Researcher: The surface this nanobody covers is a helix and the nearby C-terminal loop of a tail fiber assembly protein. Numbering runs sequentially along each chain, with no antibody scheme.

The target is: MKWNGDMWVDDPDAQRAKLVADATQHKTDLLNLADYKISILQDAVTYNLATDEESSMLESWRKFRVLVNRINENDPQNIIWPESPE

The starting nanobody is: QVQLVESGGGLVQAGGSLRLSCTASGRTLSIGAMAWFRQAPGKERDRVSAIYWYSDITWYHDSVKGRFTISRDNAKNTVYLQMNSLKPEDTAVYYCAASRRSSIDDDEAYTYWGQGTQVTVSS

A model of the two together, with the target as the first chain:
């Protein structure tokens, strides 16, 4: 809320700034999760321990990471969050 | 791939309160927004309130402002609708809905729906 000289109204600039900050944090959290999942799955592949399911999941998490990285958090009202592998 | 389950509906006298809950399951990391809609007999389904899934920024229909409060608990994958000062006009089936879009004001973006919970406000 802000005062416009006559009445209290919503503050769209402050709301937008908060949406940008919150989308940025969410994007960061998703990228960190994807990095973690990928690192474990890649280790399994690297040492020939991966199951077929783990190899498929590695591919899914890598695709997810690419899509999340492309999110434009500065346009938060137009974000479509990619579907997670899990 | 997101399932929504509502609870908390019921019968209440005018002036009373109810709290609705909606718990999401499945691939909930992709949720961008959640909303409550309501539909009274013979009327169209209208958005009552909405919230961004990862933010505290909310929206309220003018008919409920000051009386209803939406909130979220992401640790429980749950959104709530606290309904105070209830009026007979609030009688409706209340639906929880979710969208992958981070847009709370586009009704067509809500593609996941619960089965609804009845709220009846007697005079």
């Amino acid at each position: 809320m802000k005062w416009n000289g006559d009445m209290w109204v919503d503050d769209p600039d402050a709301q937008r700034a908060k949406l940008v900050a919150d989308a940025t944090q969410h994007k960061t959290d998703l990228l960190n999760l994807a990095d973690y999942k990928i690192s474990i799955l890649q280790d399994a592949v690297t040492y020939n321990l991966a199951t077929d399911e783990e190899s498929s999941m590695l591919e899914s998490w890598r695709k997810f990471r690419v899509l999340v990285n492309r999110i434009n958090e500065n346009d938060p009202q137009n974000i479509i969050w990619p579907e997670s592998p899990e | 791939q997101v399932q929504l389950v509502e609870s908390g509906g019921g019968l209440v006298q005018a002036g009373g309160s109810l709290r609705l809950s909606c718990t999401a399951s499945g691939r909930t990391l992709s949720i961008g927004a959640m909303a409550w809609f309501r539909q009274a007999p013979g009327k169209e389904r209208d958005r009552v309130s909405a919230i961004y899934w990862y933010s505290d920024i909310t929206w309220y229909h003018d008919s409920v402002k000051g009386r209803f409060t939406i909130s979220r608990d992401n640790a429980k994958n749950t959104v709530y609708l606290q309904m105070n000062s209830l009026k007979p006009e609030d009688t409706a089936v209340y639906y929880c809905a979710a969208s992958r879009r981070s847009s709370i004001d586009d009704d067509e973006a809500y593609t996941y729906w619960g089965q609804g919970t009845q709220v009846t406000v007697s005079s």

How do they meet?

Modeller: CDR2 lies against the target's helix around L19 and D22. CDR3 pairs its backbone with the target's I79 and W81, and CDR1 reaches L30 and the acidic tail around E83. All structures and binding effects here are computed estimates that experiments would have to confirm.

Researcher: What does R101S do in CDR3?

Modeller: Computed binding goes up, making this the current lead. The arginine rests against the target's I80, whereas serine only grazes I79 and I80. The binder's S30 gains a hydrogen bond to the target's S84, so shedding the long side chain may let the nanobody settle differently.

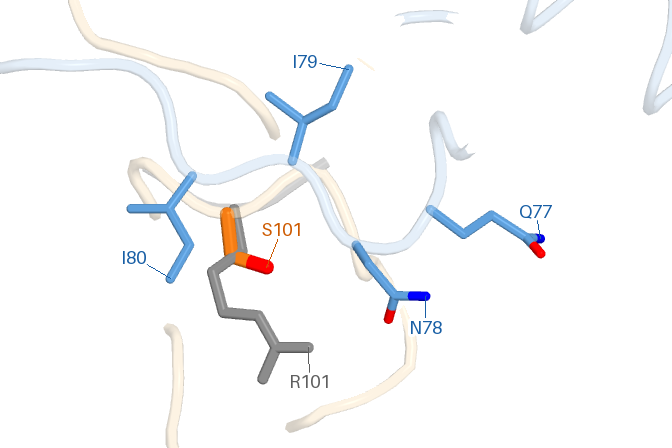
R101S is shown near the target's I79 and I80, with the old side chain gray, the new one orange and target residues blue. Only one of the repeated predictions is pictured each time, with dashes for its possible hydrogen bonds; the text goes by what most predictions agree on, which may be fewer bonds.

Researcher: What about D56S+S101N+S102R?

Modeller: Predicted affinity is far lower, and no reliable bound arrangement emerges. In the current lead, binder positions 56 and 101 make only glancing contact, but S102 hydrogen-bonds to the target's W81 and I79 backbone. Arginine may suit that greasy spot poorly, though the mutations cannot be separated.

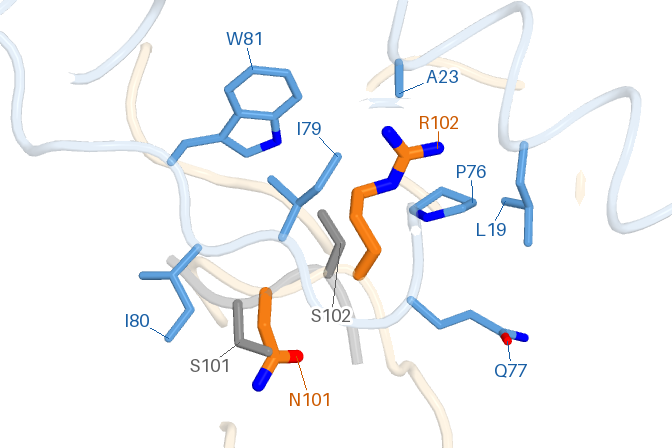
S102R and S101N are shown with the target's I79, I80 and W81.

Researcher: And D56Q+R100I+S102P?

Modeller: It badly underperforms in silico, with no dependable placement. The binder's R100 and S102 normally pair with the target's backbone at W81 and I79. Proline has no backbone NH to donate and could disrupt that pairing, although the other mutations may contribute.

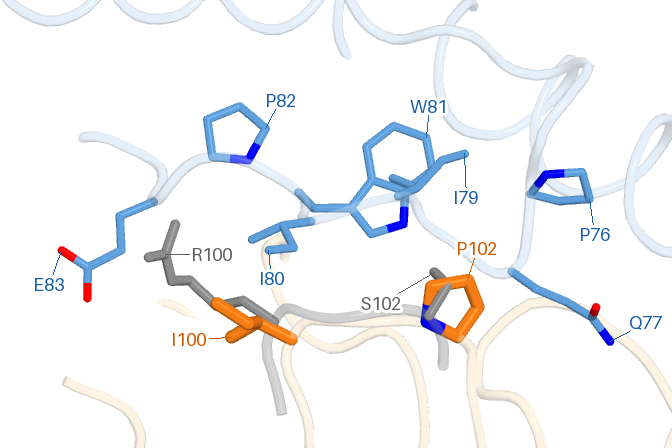
S102P and R100I appear beside the target's I79 to E83.

Researcher: How does G32L+S55D+S103A fare?

Modeller: Computed binding goes down sharply, and the complex becomes uncertain. The binder's S55 hydrogen-bonds to the target's D22, so aspartate there could bring charge repulsion. Leucine adds bulk where G32 skims the target's W81, and alanine replaces S103, whose backbone bonds to the target's Q77. Any of these could matter.

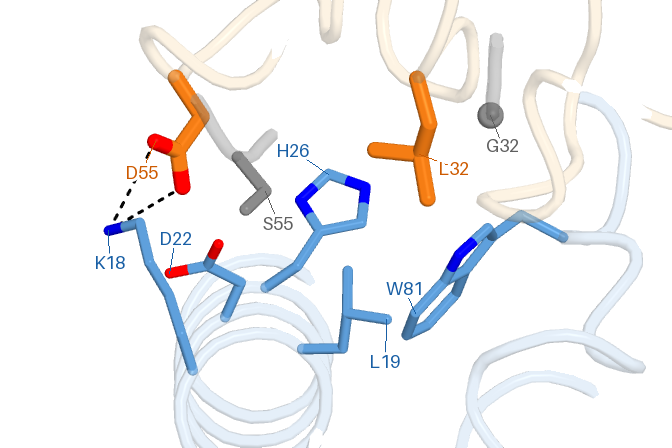
S55D and G32L are shown with the target's D22 and W81.

Researcher: What happens with Y52R+Y54F+S102F?

Modeller: The combination is expected to hurt greatly. R52 stays against the target's L19 and adds a salt bridge to D22, while F102 finds nonpolar contacts. But in the current lead, Y54 touches the target's D22, A23, H26 and W81, hydrogen-bonding to the last, and phenylalanine keeps only H26. The binder's S30 also loses its bonds to the tail. A new salt bridge does not guarantee a better design.

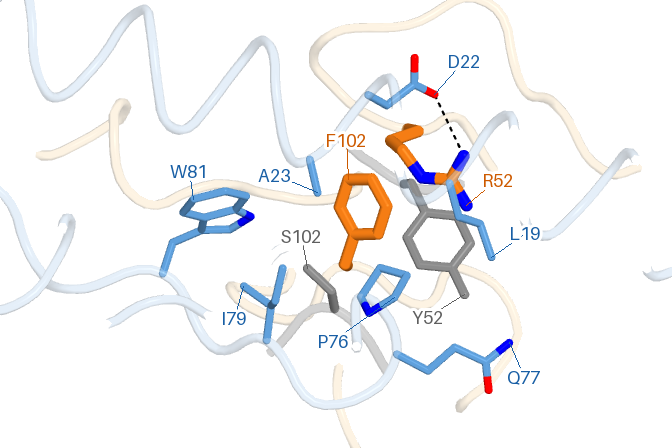
S102F and Y52R are drawn among the target's L19, D22, A23 and P76.

Researcher: And S102F alone?

Modeller: Predicted affinity is about the same, so the current lead stays. Phenylalanine keeps the backbone bond to the target's I79 and trades the W81 hydrogen bond for contact with L19, A23, P76 and I79. Since the ring is tolerated, the previous drop probably involves Y52R, Y54F or the combination.

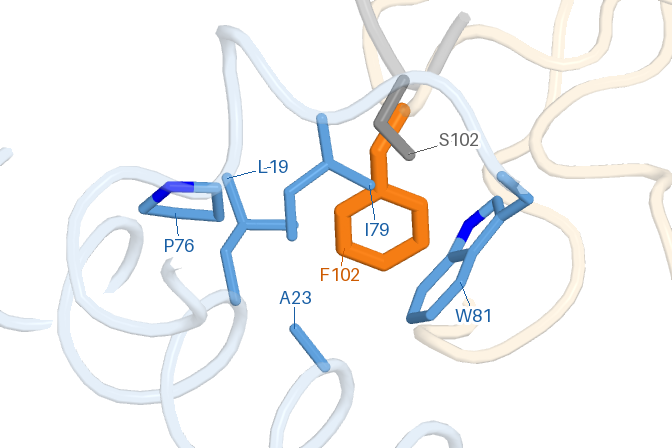
S102F is shown with the target's L19, A23, P76, I79 and W81.

Researcher: What comes of D56Y+R100N+S102D?

Modeller: This design underperforms by a wide margin in silico and finds no convincing fit. It replaces R100, which leans on the target's I80, and puts a charge at binder position 102, beside nonpolar target residues. Both are plausible costs, but neither is isolated.

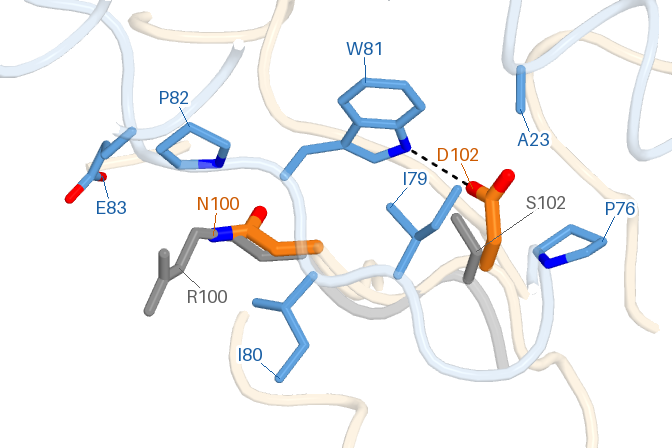
S102D and R100N appear near the target's P76, I79, I80 and W81.

Researcher: Does L29K+G32S+D56S change anything?

Modeller: Computed binding goes down. The binder's L29 sits against the target's L30 and S84, while lysine lies along L30 and L33 and makes a backbone bond to H26. Those leucines may be poor company for a charge. S32 still only brushes the target's W81 and S56 loses touch, while the binder's Y54 slips off D22 and A23, so the cause is unclear.

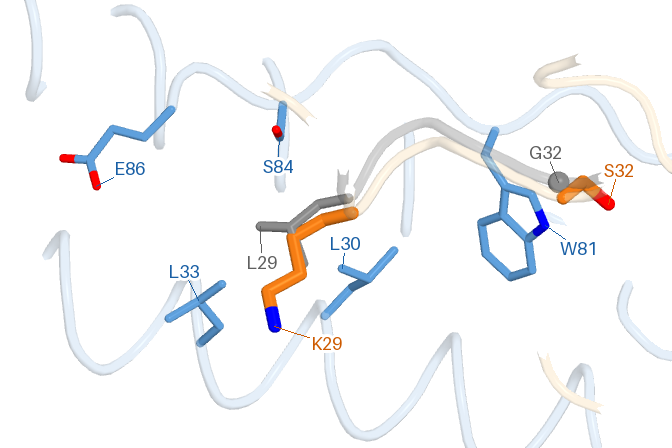
L29K and G32S are shown with the target's L30, L33 and W81.

Researcher: What about R27E in CDR1?

Modeller: Predicted affinity is lower. Arginine lies against the target's E83 and E86 and hydrogen-bonds to the S84 backbone. Glutamate gives that up and puts a negative charge near E83, which suggests that the acidic tail prefers a positive partner.

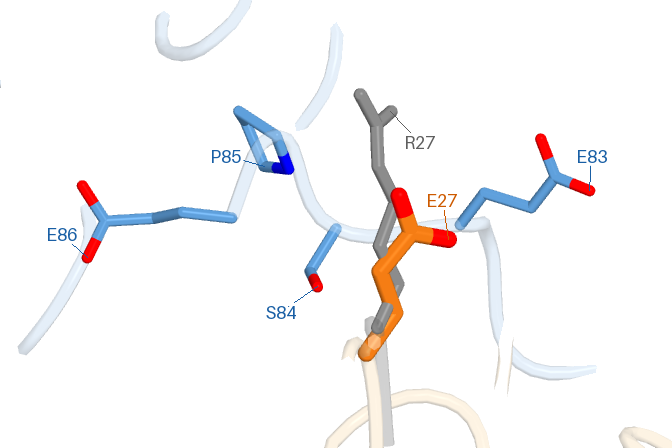
R27E is drawn beside the target's E83, S84, P85 and E86.

Researcher: How does S55T+S102L+E108D compare?

Modeller: It outperforms in silico and becomes the current lead. T55 keeps the hydrogen bond to the target's D22 and, with its extra methyl group, now meets K18 and L19. L102 gives up the W81 hydrogen bond but nestles against the target's P76 and I79, retaining the backbone pairing. Binder position 108 makes no lasting contact either way. Added nonpolar contact is a likely explanation, though no single mutation can take the credit.

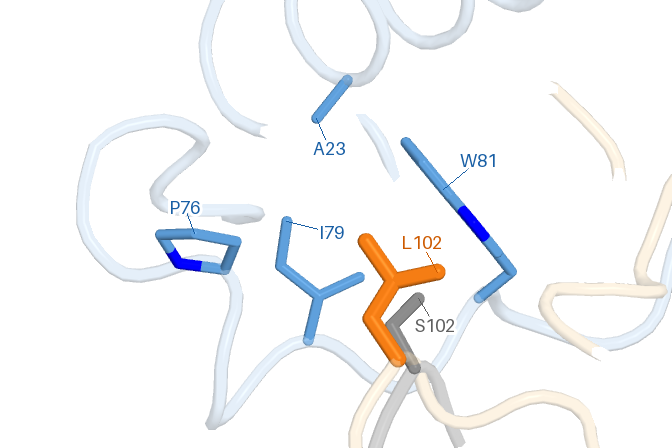
S102L is shown with the target's A23, P76, I79 and W81.

Researcher: And S101V on that background?

Modeller: It is expected to hurt severely, leaving no trustworthy bound model. Serine only grazes the target's I79 and I80, so lost contacts do not explain it. Perhaps valine, which branches close to the backbone as serine and arginine do not, disturbs the pairing made by its neighbours.

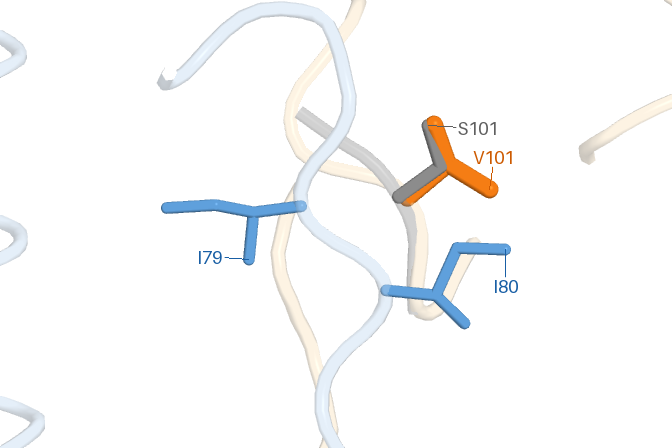
S101V appears next to the target's I79 and I80.

Researcher: What does R27K+S103D+Y112D do?

Modeller: Predicted affinity is higher, and this is now the current lead. In place of arginine's bond to the target's S84 backbone, K27 forms a salt bridge with E83 while still touching E86. The binder's Q1 also gains a backbone bond to E83. D103 loses serine's bond to the target's Q77, and D112 loses tyrosine's faint contact with E83. Better engagement of the tail may explain the gain, but it belongs to the whole set.

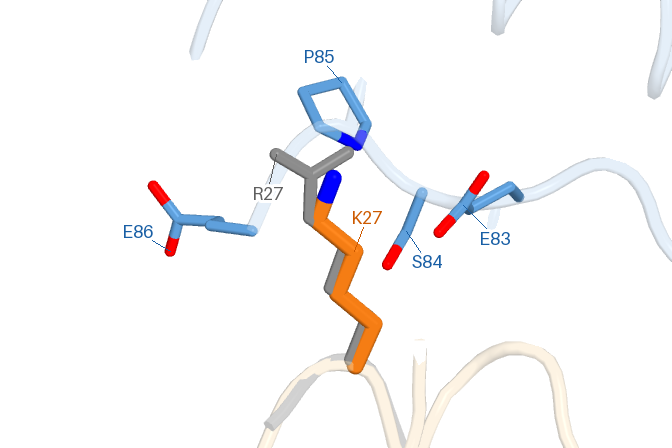
R27K is shown against the target's E83 to E86.

Researcher: What about K27E+L29G+R100T?

Modeller: Computed binding falls steeply, and the nanobody has no well-defined position. Glutamate reverses the charge facing the target's E83, glycine removes the side chain against L30, and threonine replaces an arginine spanning I80, W81 and E83. The reversal is unfavorable on its own in an earlier design, but its share here is unknown.

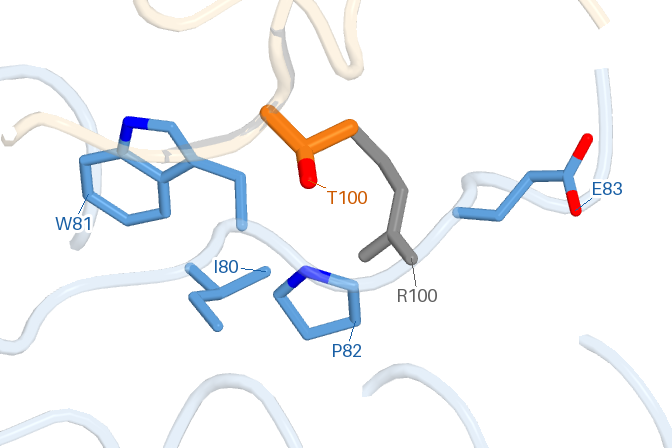
R100T, laid onto the earlier design's pose, is shown with the target's I80 to E83.

Researcher: And K27R+L29S+L102F?

Modeller: Predicted affinity is much lower, with no credible complex. Serine cannot cover the target's L30 as leucine does, which may be costly. R27 and F102 are each tolerated in earlier designs, but that need not carry over to this background.

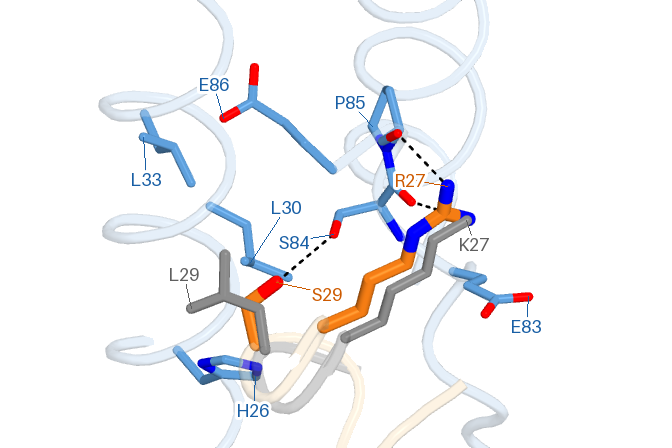
K27R and L29S are drawn with the target's H26, L30 and E83.

Researcher: Suppose L29 stays, with K27R+I57T+L102F?

Modeller: That also strongly underperforms in silico, and its placement is unresolved. The binder's I57 lies against the target's Q15 and L19, and threonine offers less nonpolar surface. This design shares K27R+L102F with the previous one, so that pair could equally be responsible.

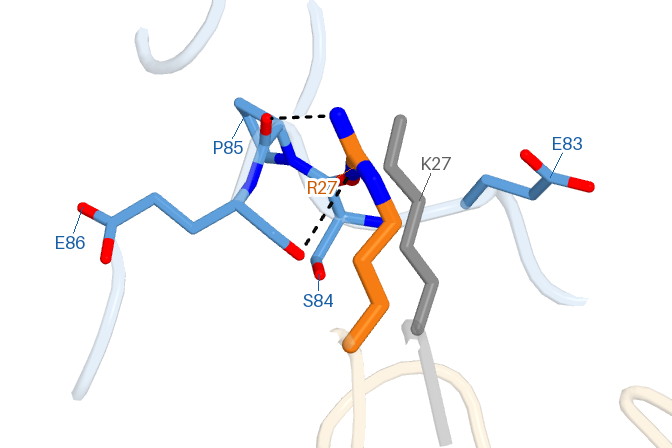
K27R appears beside the target's E83, S84, P85 and E86.

Researcher: What is the effect of D103T?

Modeller: Computed binding goes down a long way. Aspartate hardly reaches the target's Q77, while threonine hydrogen-bonds to its backbone. However, the binder's K27 loses its salt bridge with the target's E83. That distant loss may matter more than the local gain, though the contacts do not show how the two are linked.

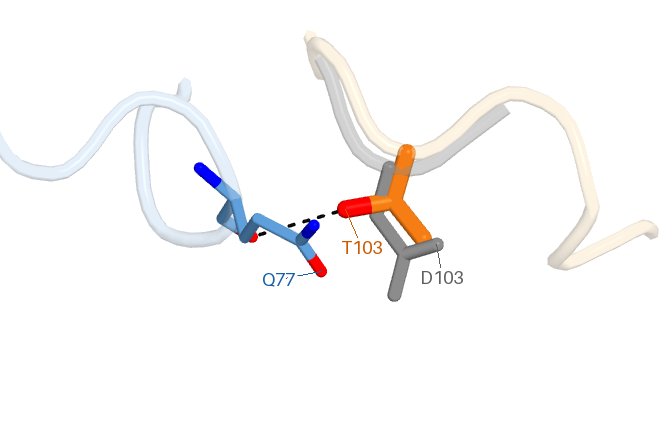
D103T is shown with the target's Q77.

Researcher: How about I31W+D56N+I57N?

Modeller: These are expected to hurt considerably, and no clear binding mode remains. Tryptophan adds bulk where the binder's I31 just brushes the target's W81, and N57 puts a polar group where isoleucine meets Q15 and L19. Either could be at fault, while D56 has no lasting contact to lose.

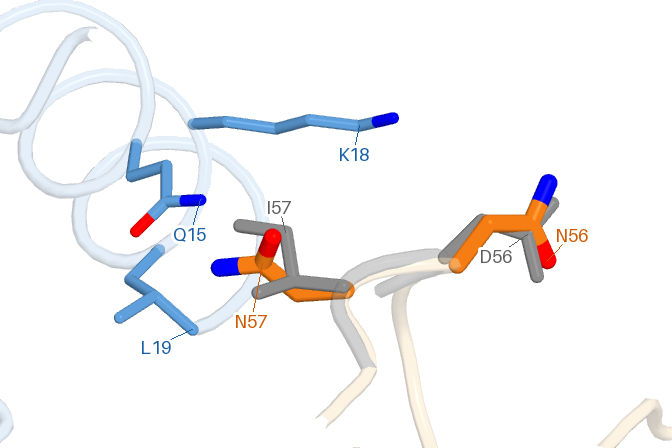
I57N and D56N, laid onto the earlier design's pose, appear with the target's Q15, K18 and L19.

Researcher: And T55H?

Modeller: Predicted affinity drops substantially. Like threonine, histidine touches the target's K18 and L19 and hydrogen-bonds to D22, but the binder's I57 comes away from L19. The larger ring may crowd its neighbour, although the contacts change little for so large a fall.

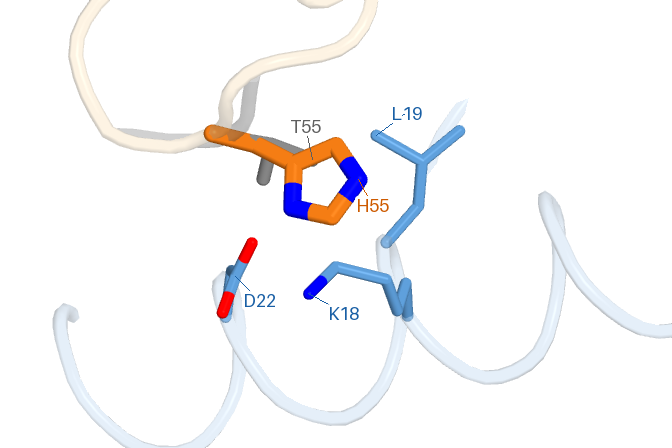
T55H is drawn with the target's K18, L19 and D22.

Researcher: What happens with L29S+G32A+L102F?

Modeller: It underperforms heavily in silico, without a reliable bound structure. The binder gives up the leucine facing the target's L30, adds a methyl near W81 and enlarges the side chain against P76 and I79. Every design carrying L102F fares poorly, but always alongside other mutations.

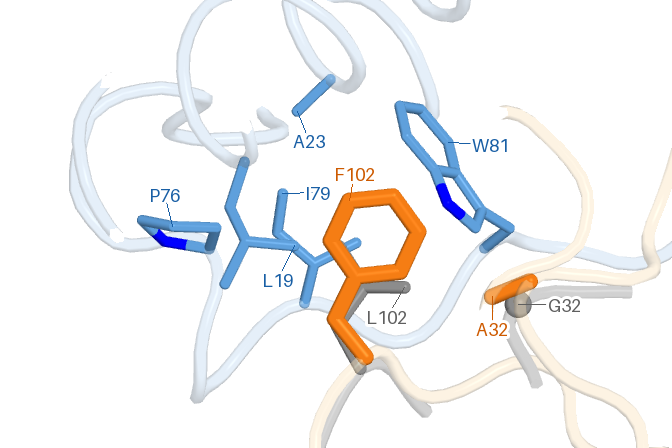
L102F and G32A are shown with the target's P76, I79 and W81.

Researcher: Which design comes out best overall?

Modeller: The one carrying R27K+S55T+R101S+S102L+S103D+E108D+Y112D. Its predicted affinity is far higher than the starting nanobody's, and its interface is modelled with confidence.

Its sequence is: QVQLVESGGGLVQAGGSLRLSCTASGKTLSIGAMAWFRQAPGKERDRVSAIYWYTDITWYHDSVKGRFTISRDNAKNTVYLQMNSLKPEDTAVYYCAASRSLDIDDDDAYTDWGQGTQVTVSS

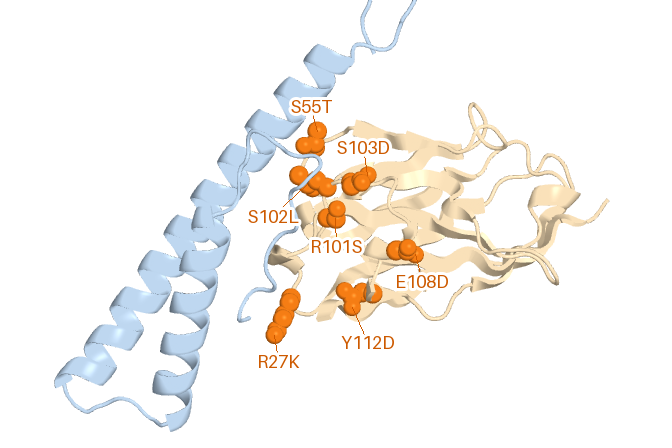
The final complex is shown with the target pale blue, the binder pale orange and side chains that differ from the start as orange spheres.

Researcher: So what does this target want from a binder?

Modeller: The predictions favor a CDR3 whose R100 and L102 pair with the target's backbone at W81 and I79, with leucine also covering P76 and I79. Between them, serine at binder position 101 is preferred to arginine or valine. At 103, aspartate is preferred to threonine despite its slight contact.

In CDR1, they favor a positive residue at 27 facing the target's E83, leucine at 29 against L30, and S30 bonding to the tail's backbone. In CDR2, they favor a small hydroxyl side chain at 55 for the target's D22, with Y52 and I57 against L19 and Y54 against H26.

The clearest things to avoid in the binder are a negative charge at 27, histidine at 55, valine at 101 and threonine at 103. Charge or proline at 102, added bulk at 31 or 32, and polar replacements at 29 or 57 also look unfavorable, though that evidence comes only from combined mutations.